# Shaping an antibody interface on a helical chemotaxis protein

The target, a chemotaxis protein or one domain of it: METLHSIKSDLVKTADHLEQLSQAMSGHAKFMEARGSSQRQIDVTAHIKSIDGVADELRTVAARIDDIDGV

The starting antibody Fv: VH: EVQLQQSGAELVRAGSSVKMSCKASGYDIEIGRMNWVKQRPGQGLEWIGYIYPEFDKIKYNEKFKGKTTLTVDKSSSTAYMQLRSLTSEDSAVYFCARLYLINGHWAFDYWGQGTTLTVSS VL: DIQMTQTTSSLSASLGDRVTISCRASQDILNYLNWYQQKPDGTVKLLIYYANKLYSGVPSRFSGSGSGTDYSLTISNLEQEDIATYFCQQHFTQLLTFGGGTKLEIK

Predicted structure:
């Protein structure tokens, strides 16, 4: 019975961690850009965008778990 | 010192468009997500959307998609919101606000002073 | 969509009082809730994040509590500067939503 609530919590906490990583990588990408390493900055920027997208999807799924449970 | 300075009040005709600004100072405008929030009397606060400038990522509340365009000019550290096809329902105070991770949790830690929009018929 | 409800739209209290403002979410938001203060001049500031964490520089007379769907902001030892409207806001989903606000007046 705690399985759906536990999954909801795990998804959101995973999204939190991905968002924290994404923000930390953004700071690193800005540092690399300032030092003229634009090729590596482009690669990191693509990963940041992907990570943010996954986090958004995880939050969407987590919110829909309550729709399934009827709470 | 972080500040978000918004453009002045607007009085515009129904059917027209308006573009308002939010100038960020004291931090890099690419840090966090720049959000826009609508406040009408009796309606509370409504989230419009955000722009994450470094990654060309824009997210809209579906209610405002098609009504709203968000942009950023990094060189002037200024975010913009354009509202189109204005009606009396668009009369409100509009805030810009930064959404940022504070000890791992998202919150609006800095807000602009608000821009009052009045739409006349 | 997650709806946030503040059923008390306005509230009067005396200086020195303890005031509690309530906020209810339409589903369990796992403490992903913030509180904001809007002064009469329109200025908005963050007070509490993650349900119960005090933002830097906010007086300790402000506290947050609650879990699940029910959350509260408590102001102890009410001061004149606490005249404001208080909003809750959830960040559990990417569609951010706010409560309707509770206007606090000092009588």

The site was a helical surface running from Lys8 and Val12, under the light chain, past Asp16, Gln20 and Gln23 to Lys30, Ile48 and Asp52, under the heavy chain. Antibody residues carry the prefix H: (heavy) or L: (light), target residues carry none, and numbering is sequential along each chain.

All structures and binding effects described here were computed, not measured. Each trial mutated the incumbent, the best design up to that point, and was compared with it.

## The light chain over Lys8 and Val12

Trial 1 made L:Y32L, replacing a tyrosine that rested on Val12 and hydrogen-bonded to Asp16. The variant was a poorer predicted binder and was dropped. It could not be placed reliably on the target, but leucine's inability to hydrogen-bond with Asp16 offered a plausible cause.

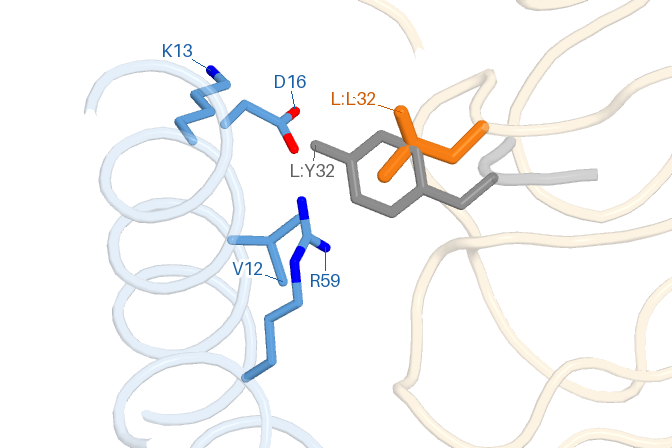
L:Y32L near Val12 and Asp16, with the old side chain gray, the new one orange and target residues blue. Here and below, any dashes link polar atoms that lie close in one sampled model; only those that persist from model to model count as bonds in the text.

In trial 2, L:Q27S shortened a glutamine that hydrogen-bonded to Lys8 and lay against Asp66. Predicted affinity was essentially unchanged, and the incumbent stayed. Serine made no lasting contact, suggesting that the glutamine's interactions contributed little.

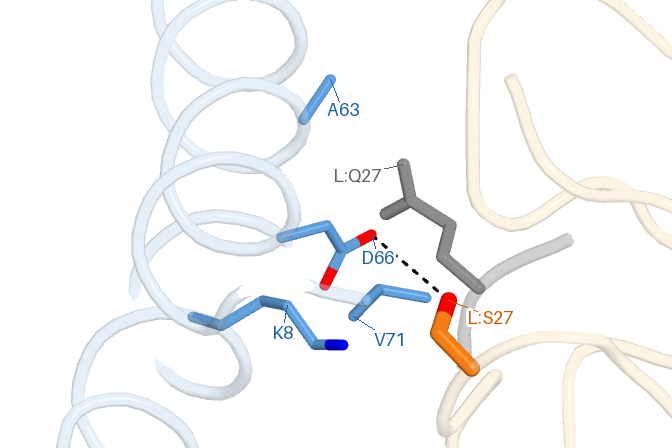
L:Q27S beside Lys8, Ala63 and Asp66.

Trial 3 combined H:W106A, L:H91Q and L:F92D. The tryptophan had leaned on and hydrogen-bonded to Glu19, the histidine had grazed Arg59, and the phenylalanine had covered Lys8, Val12, Ala62 and Ala63. The combination scored below the incumbent and was discarded. No dependable bound structure emerged. Removing the indole or putting a charge on a largely nonpolar patch might each have been costly, but the effects could not be separated.

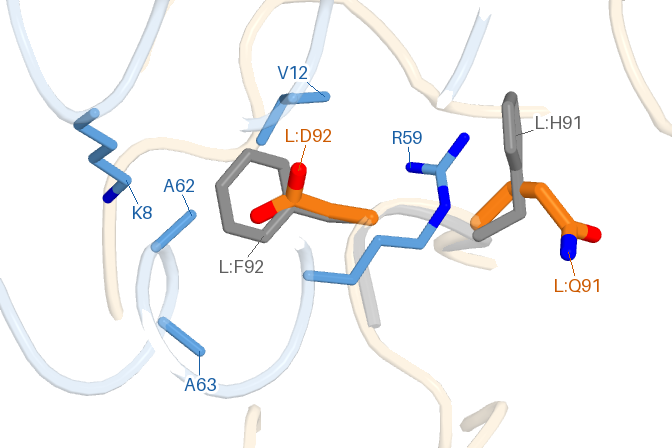
L:F92D and L:H91Q, superimposed on the incumbent's pose, near Lys8, Val12 and Arg59.

Trial 4 changed the same phenylalanine alone, with L:F92L. This was a far better predicted binder and became the incumbent. Leucine kept the Val12 contact, and its backbone gained a hydrogen bond to Arg59. The smaller side chain probably let the loop settle against the helices while still covering the valine.

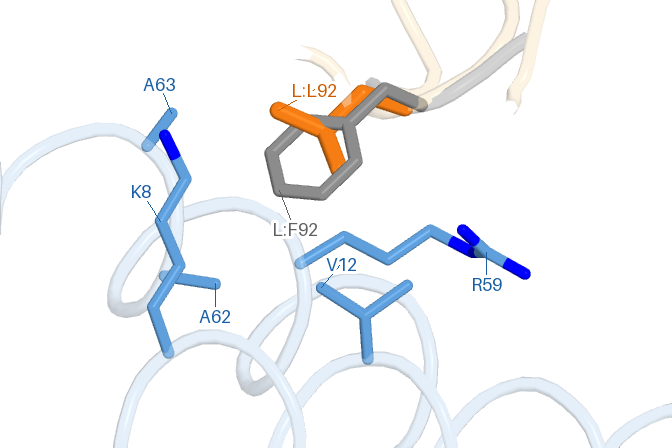
L:F92L among Lys8, Val12, Arg59, Ala62 and Ala63.

## The heavy chain around Ile48 and Lys30

Trial 5 introduced H:F55I, where the ring had touched Ser26 and Ile48. The mutation was expected to enhance affinity and was carried forward. Isoleucine lay against Ile48, Lys49 and Asp52, while H:Lys57 gained a salt bridge to Asp52 and H:Ile31 reached Lys30. The compact, branched side chain may have seated the loop closer to Asp52.

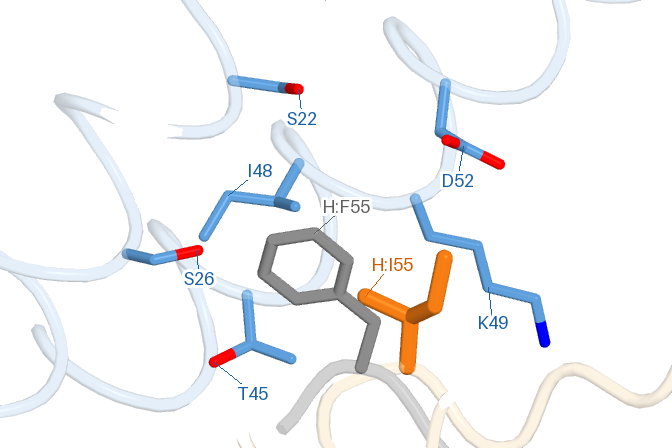
H:F55I with Ser26, Ile48, Lys49 and Asp52.

In trial 6, H:E30R reversed the charge of a glutamate that paired with Lys30 but lay close to Glu33. The variant scored below the incumbent, so glutamate remained. Arginine formed a salt bridge with Glu33 but brought its positive charge next to Lys30. Complementing the lysine apparently mattered more.

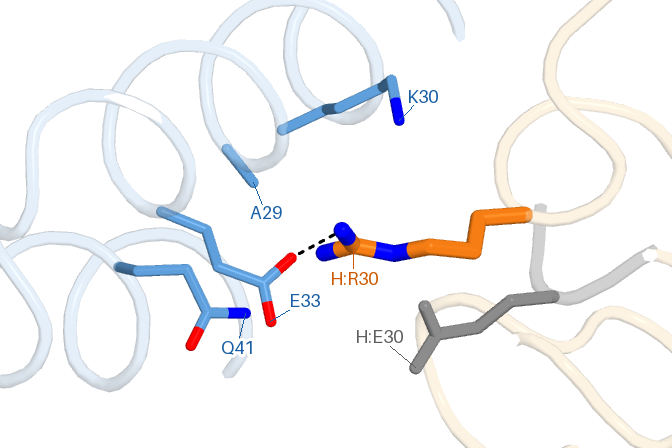
H:E30R near Lys30 and Glu33.

Trial 7 joined H:I55F, H:Y100F and H:G104K. The isoleucine had contacted Ile48, Lys49 and Asp52, whereas the tyrosine and glycine had only brushed Gln23 and Gln20, respectively. Together the mutations were expected to reduce affinity, and none was kept. The new lysine rested on Gln20 and H:Phe100 stayed marginal, while H:Phe55 touched Thr45 and Ile48, and the H:Lys57 bridge to Asp52 disappeared. Given trial 5, the reversion was a likely contributor, though it was not isolated here.

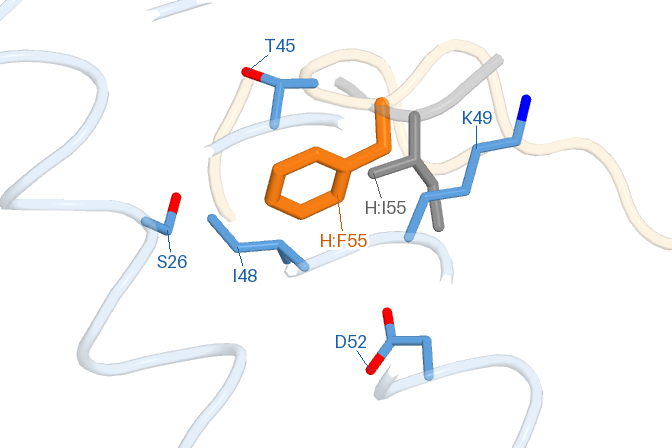
H:I55F beside Thr45, Ile48 and Asp52.

Trial 8 made H:D28Q, L:Q27N and L:L92F. The aspartate had paired with Lys30, the glutamine had engaged Lys8, Ala63 and Asp66, and the leucine had met Val12 and Arg59. The result was a poorer predicted binder and was set aside. H:Gln28 touched Lys30 without a salt bridge, L:Asn27 made no stable contact, and L:Phe92 lacked the backbone bond to Arg59. That last loss agreed with trial 4, but any of the mutations could have contributed.

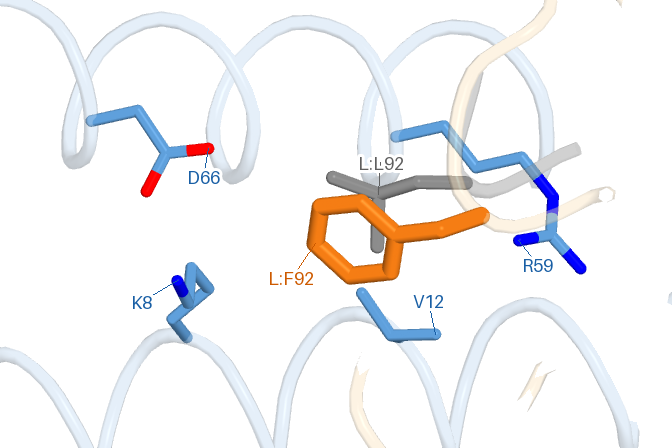
L:L92F near Lys8, Val12 and Arg59.

Trial 9 tested H:I55M at the position facing Ile48, Lys49 and Asp52. It scored far below the incumbent, and isoleucine was retained. Methionine reached Thr45, Ile48 and Lys49 but missed Asp52, and H:Lys57 lost its bridge to that aspartate, although H:Asp56 gained one to Lys49. Side-chain shape, rather than hydrophobicity alone, seemed to govern the fit.

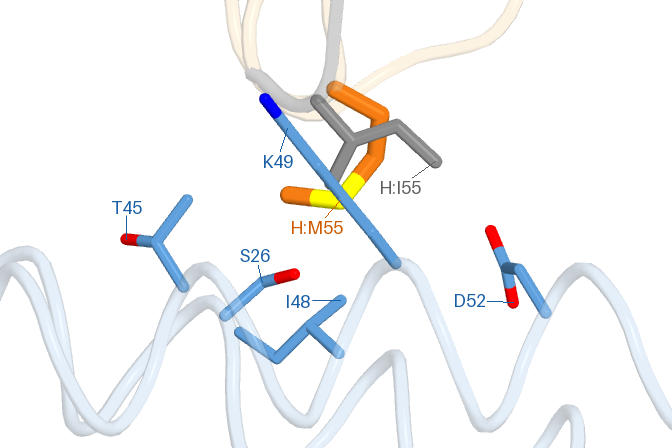
H:I55M with Thr45, Ile48, Lys49 and Asp52.

In trial 10, H:E30D shortened the acid paired with Lys30. The variant scored level with the incumbent and was not adopted. Aspartate preserved both the salt bridge and the proximity to Glu33, implying that charge counted for more than length.

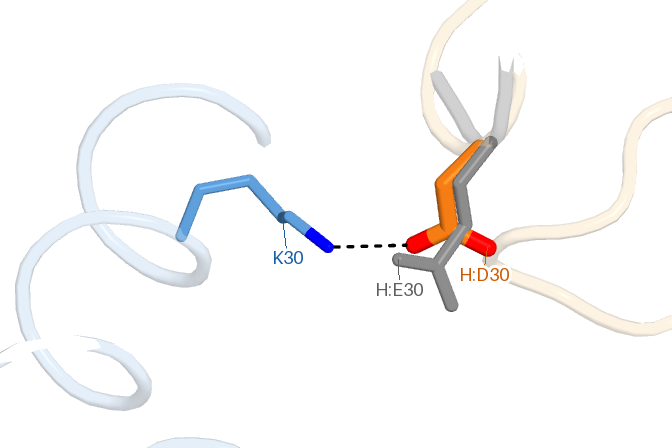
H:E30D opposite Lys30.

## The middle of the site, Gln20 to Ser26

Trial 11 made H:L101A, truncating a leucine that lay across Gln20 and Gln23. The mutation was expected to reduce affinity greatly and was rejected. Alanine only skimmed Gln20, and contacts shifted in other loops. Glutamines offer methylene groups as well as polar tips, and the leucine probably supplied close packing against them that a methyl group could not.

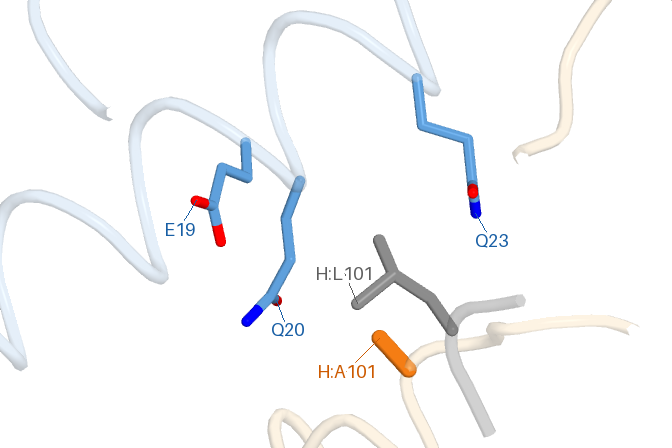
H:L101A beside Glu19, Gln20 and Gln23.

Trial 12 used H:Y52W to enlarge a tyrosine hydrogen-bonded to Ser26. Predicted binding stayed about the same, and tyrosine remained. Tryptophan contacted Ser22, Ile48 and Asp52, but the Ser26 bond was gone and H:Ile55 no longer touched Asp52. Gains and losses appeared to cancel.

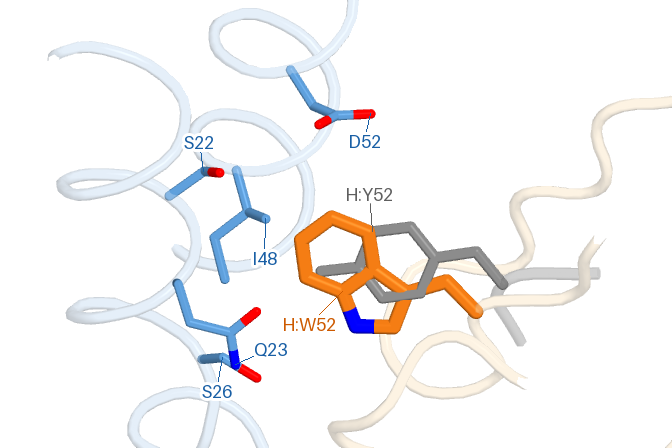
H:Y52W among Ser22, Ser26, Ile48 and Asp52.

In trial 13, H:G104N added a side chain where glycine had scarcely reached Gln20. The variant was an equivalent predicted binder, leaving the incumbent in place. Asparagine settled against Gln20, perhaps too peripherally to matter.

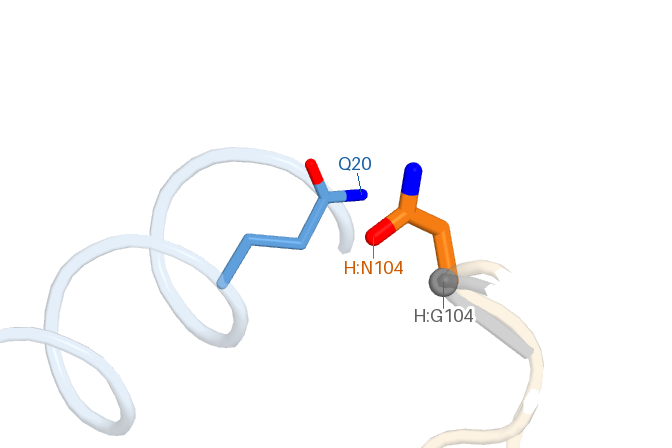
H:G104N next to Gln20.

## The Ile48 patch and the aspartates

Trial 14 combined H:E54F, H:Y100N and L:Y32R. The glutamate had hydrogen-bonded to Ser26, H:Tyr100 had grazed Gln23, and L:Tyr32 had touched Val12 and hydrogen-bonded to Asp16. The variant scored above the incumbent and replaced it.

H:Phe54 spread across Ser26, Ala29, Lys30, Thr45 and Ile48, a surface with enough aliphatic character to suit a ring. L:Arg32 kept the Val12 contact and formed a salt bridge with Asp16, despite approaching the positive Arg59. H:Asn100 had no persistent contact. Either the packing or the ion pair could have explained the gain, which belonged to the set as a whole.

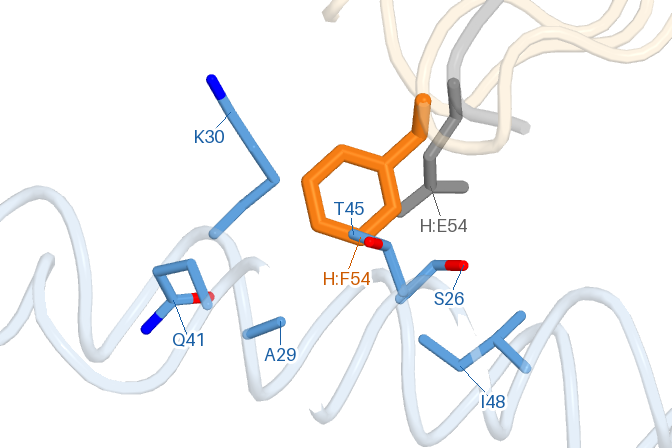
H:E54F with Ser26, Ala29, Lys30, Thr45 and Ile48.

Trial 15 brought together H:R33K, H:H105K and L:T93S. The arginine had paired with Asp52, the histidine had lacked a regular partner, and the threonine had lightly touched Arg59 and Ala63. Expected affinity hardly moved, and the set was not kept. H:Lys33 preserved the Asp52 bridge, H:Lys105 formed one with Asp16, and L:Ser93 remained marginal. L:Gln94 lost hydrogen bonds to Glu19 and Asp56, possibly offsetting any benefit.

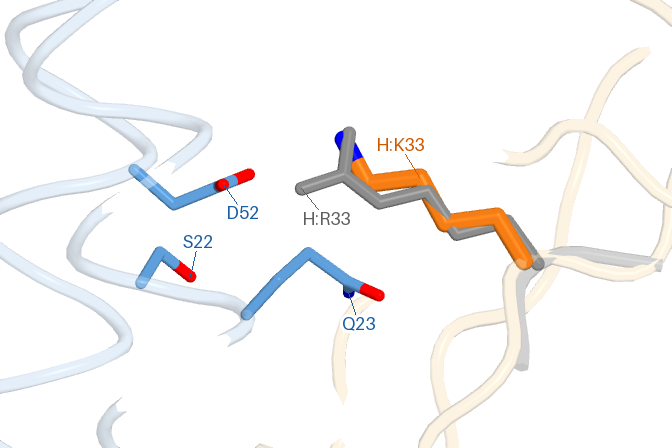
H:R33K near Ser22, Gln23 and Asp52.

Trial 16 applied H:H105K alone to that unengaged histidine. It scored alongside the incumbent, which stayed. The salt bridge to Asp16 formed again. With L:Arg32 already pairing with that aspartate, another cation may have earned little more than the cost of shedding its water.

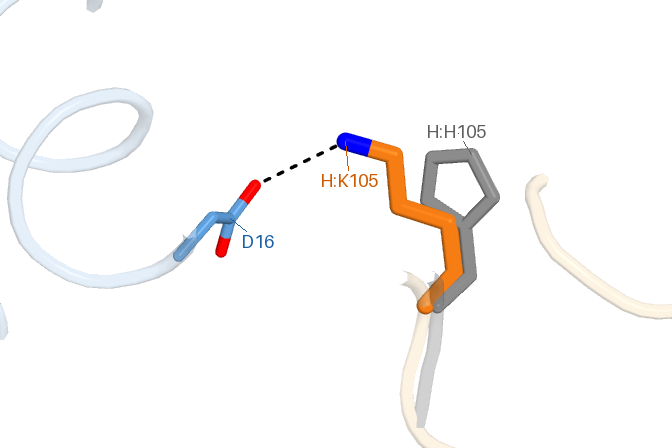
H:H105K opposite Asp16.

Trial 17 made H:I55Y, L:D28G and L:L30D. The isoleucine had contacted Thr45, Ile48, Lys49 and Asp52, the aspartate had made backbone hydrogen bonds with Lys8 and Asp66, and the leucine had covered Lys8, Ser9 and Val12. The variant was neither a better nor a poorer predicted binder and was not adopted.

H:Tyr55 kept most of the packing and hydrogen-bonded to Asp52, perhaps compensating for the lost H:Lys57 bridges to Asp52 and Asp56. L:Gly28 retained the backbone bond to Lys8, and L:Asp30 hydrogen-bonded to Ser9. Opposing effects could have been hidden within the combination.

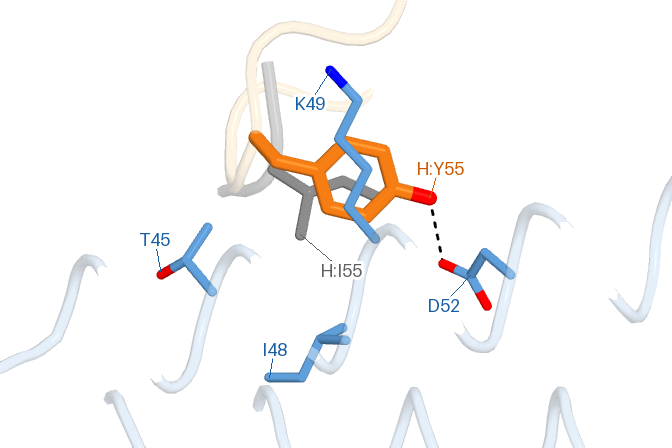
H:I55Y beside Ile48, Lys49 and Asp52.

## The whole interface

The best design came from trial 14 and carried H:E54F, H:F55I, H:Y100N, L:Y32R and L:F92L. It was a far better predicted binder than the starting Fv, with a confidently modelled interface.

Its sequence: VH: EVQLQQSGAELVRAGSSVKMSCKASGYDIEIGRMNWVKQRPGQGLEWIGYIYPFIDKIKYNEKFKGKTTLTVDKSSSTAYMQLRSLTSEDSAVYFCARLNLINGHWAFDYWGQGTTLTVSS VL: DIQMTQTTSSLSASLGDRVTISCRASQDILNRLNWYQQKPDGTVKLLIYYANKLYSGVPSRFSGSGSGTDYSLTISNLEQEDIATYFCQQHLTQLLTFGGGTKLEIK

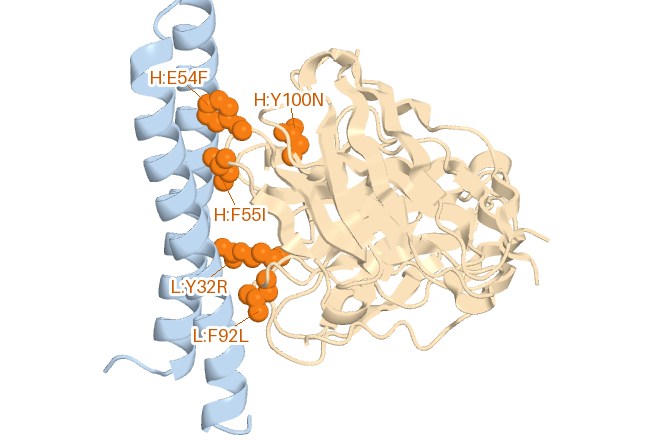
The final complex, with the target pale blue, the binder pale orange and side chains that differ from the start as orange spheres.

The predictions favored well-fitted aliphatic side chains at the positions with the clearest effects: L:Leu92 against Val12, H:Ile55 against Ile48 and Asp52, and H:Leu101 across Gln20 and Gln23. They also favored an acid of either length at H:30, facing Lys30. An aromatic H:Phe54 and a cationic L:Arg32 were supported only jointly, together with H:Asn100. Basic residues facing Asp52 and Asp56, and H:Trp106 on Glu19, remained in the modelled interface, although their individual worth was not established.

The choices to avoid, by these predictions, were phenylalanine at L:92, methionine or phenylalanine at H:55, alanine at H:101, arginine at H:30 and leucine at L:32. Extra contacts from H:52, H:104 or H:105 brought no expected gain. On this surface, the models rewarded matching shape and local charge more than simply touching more of the target.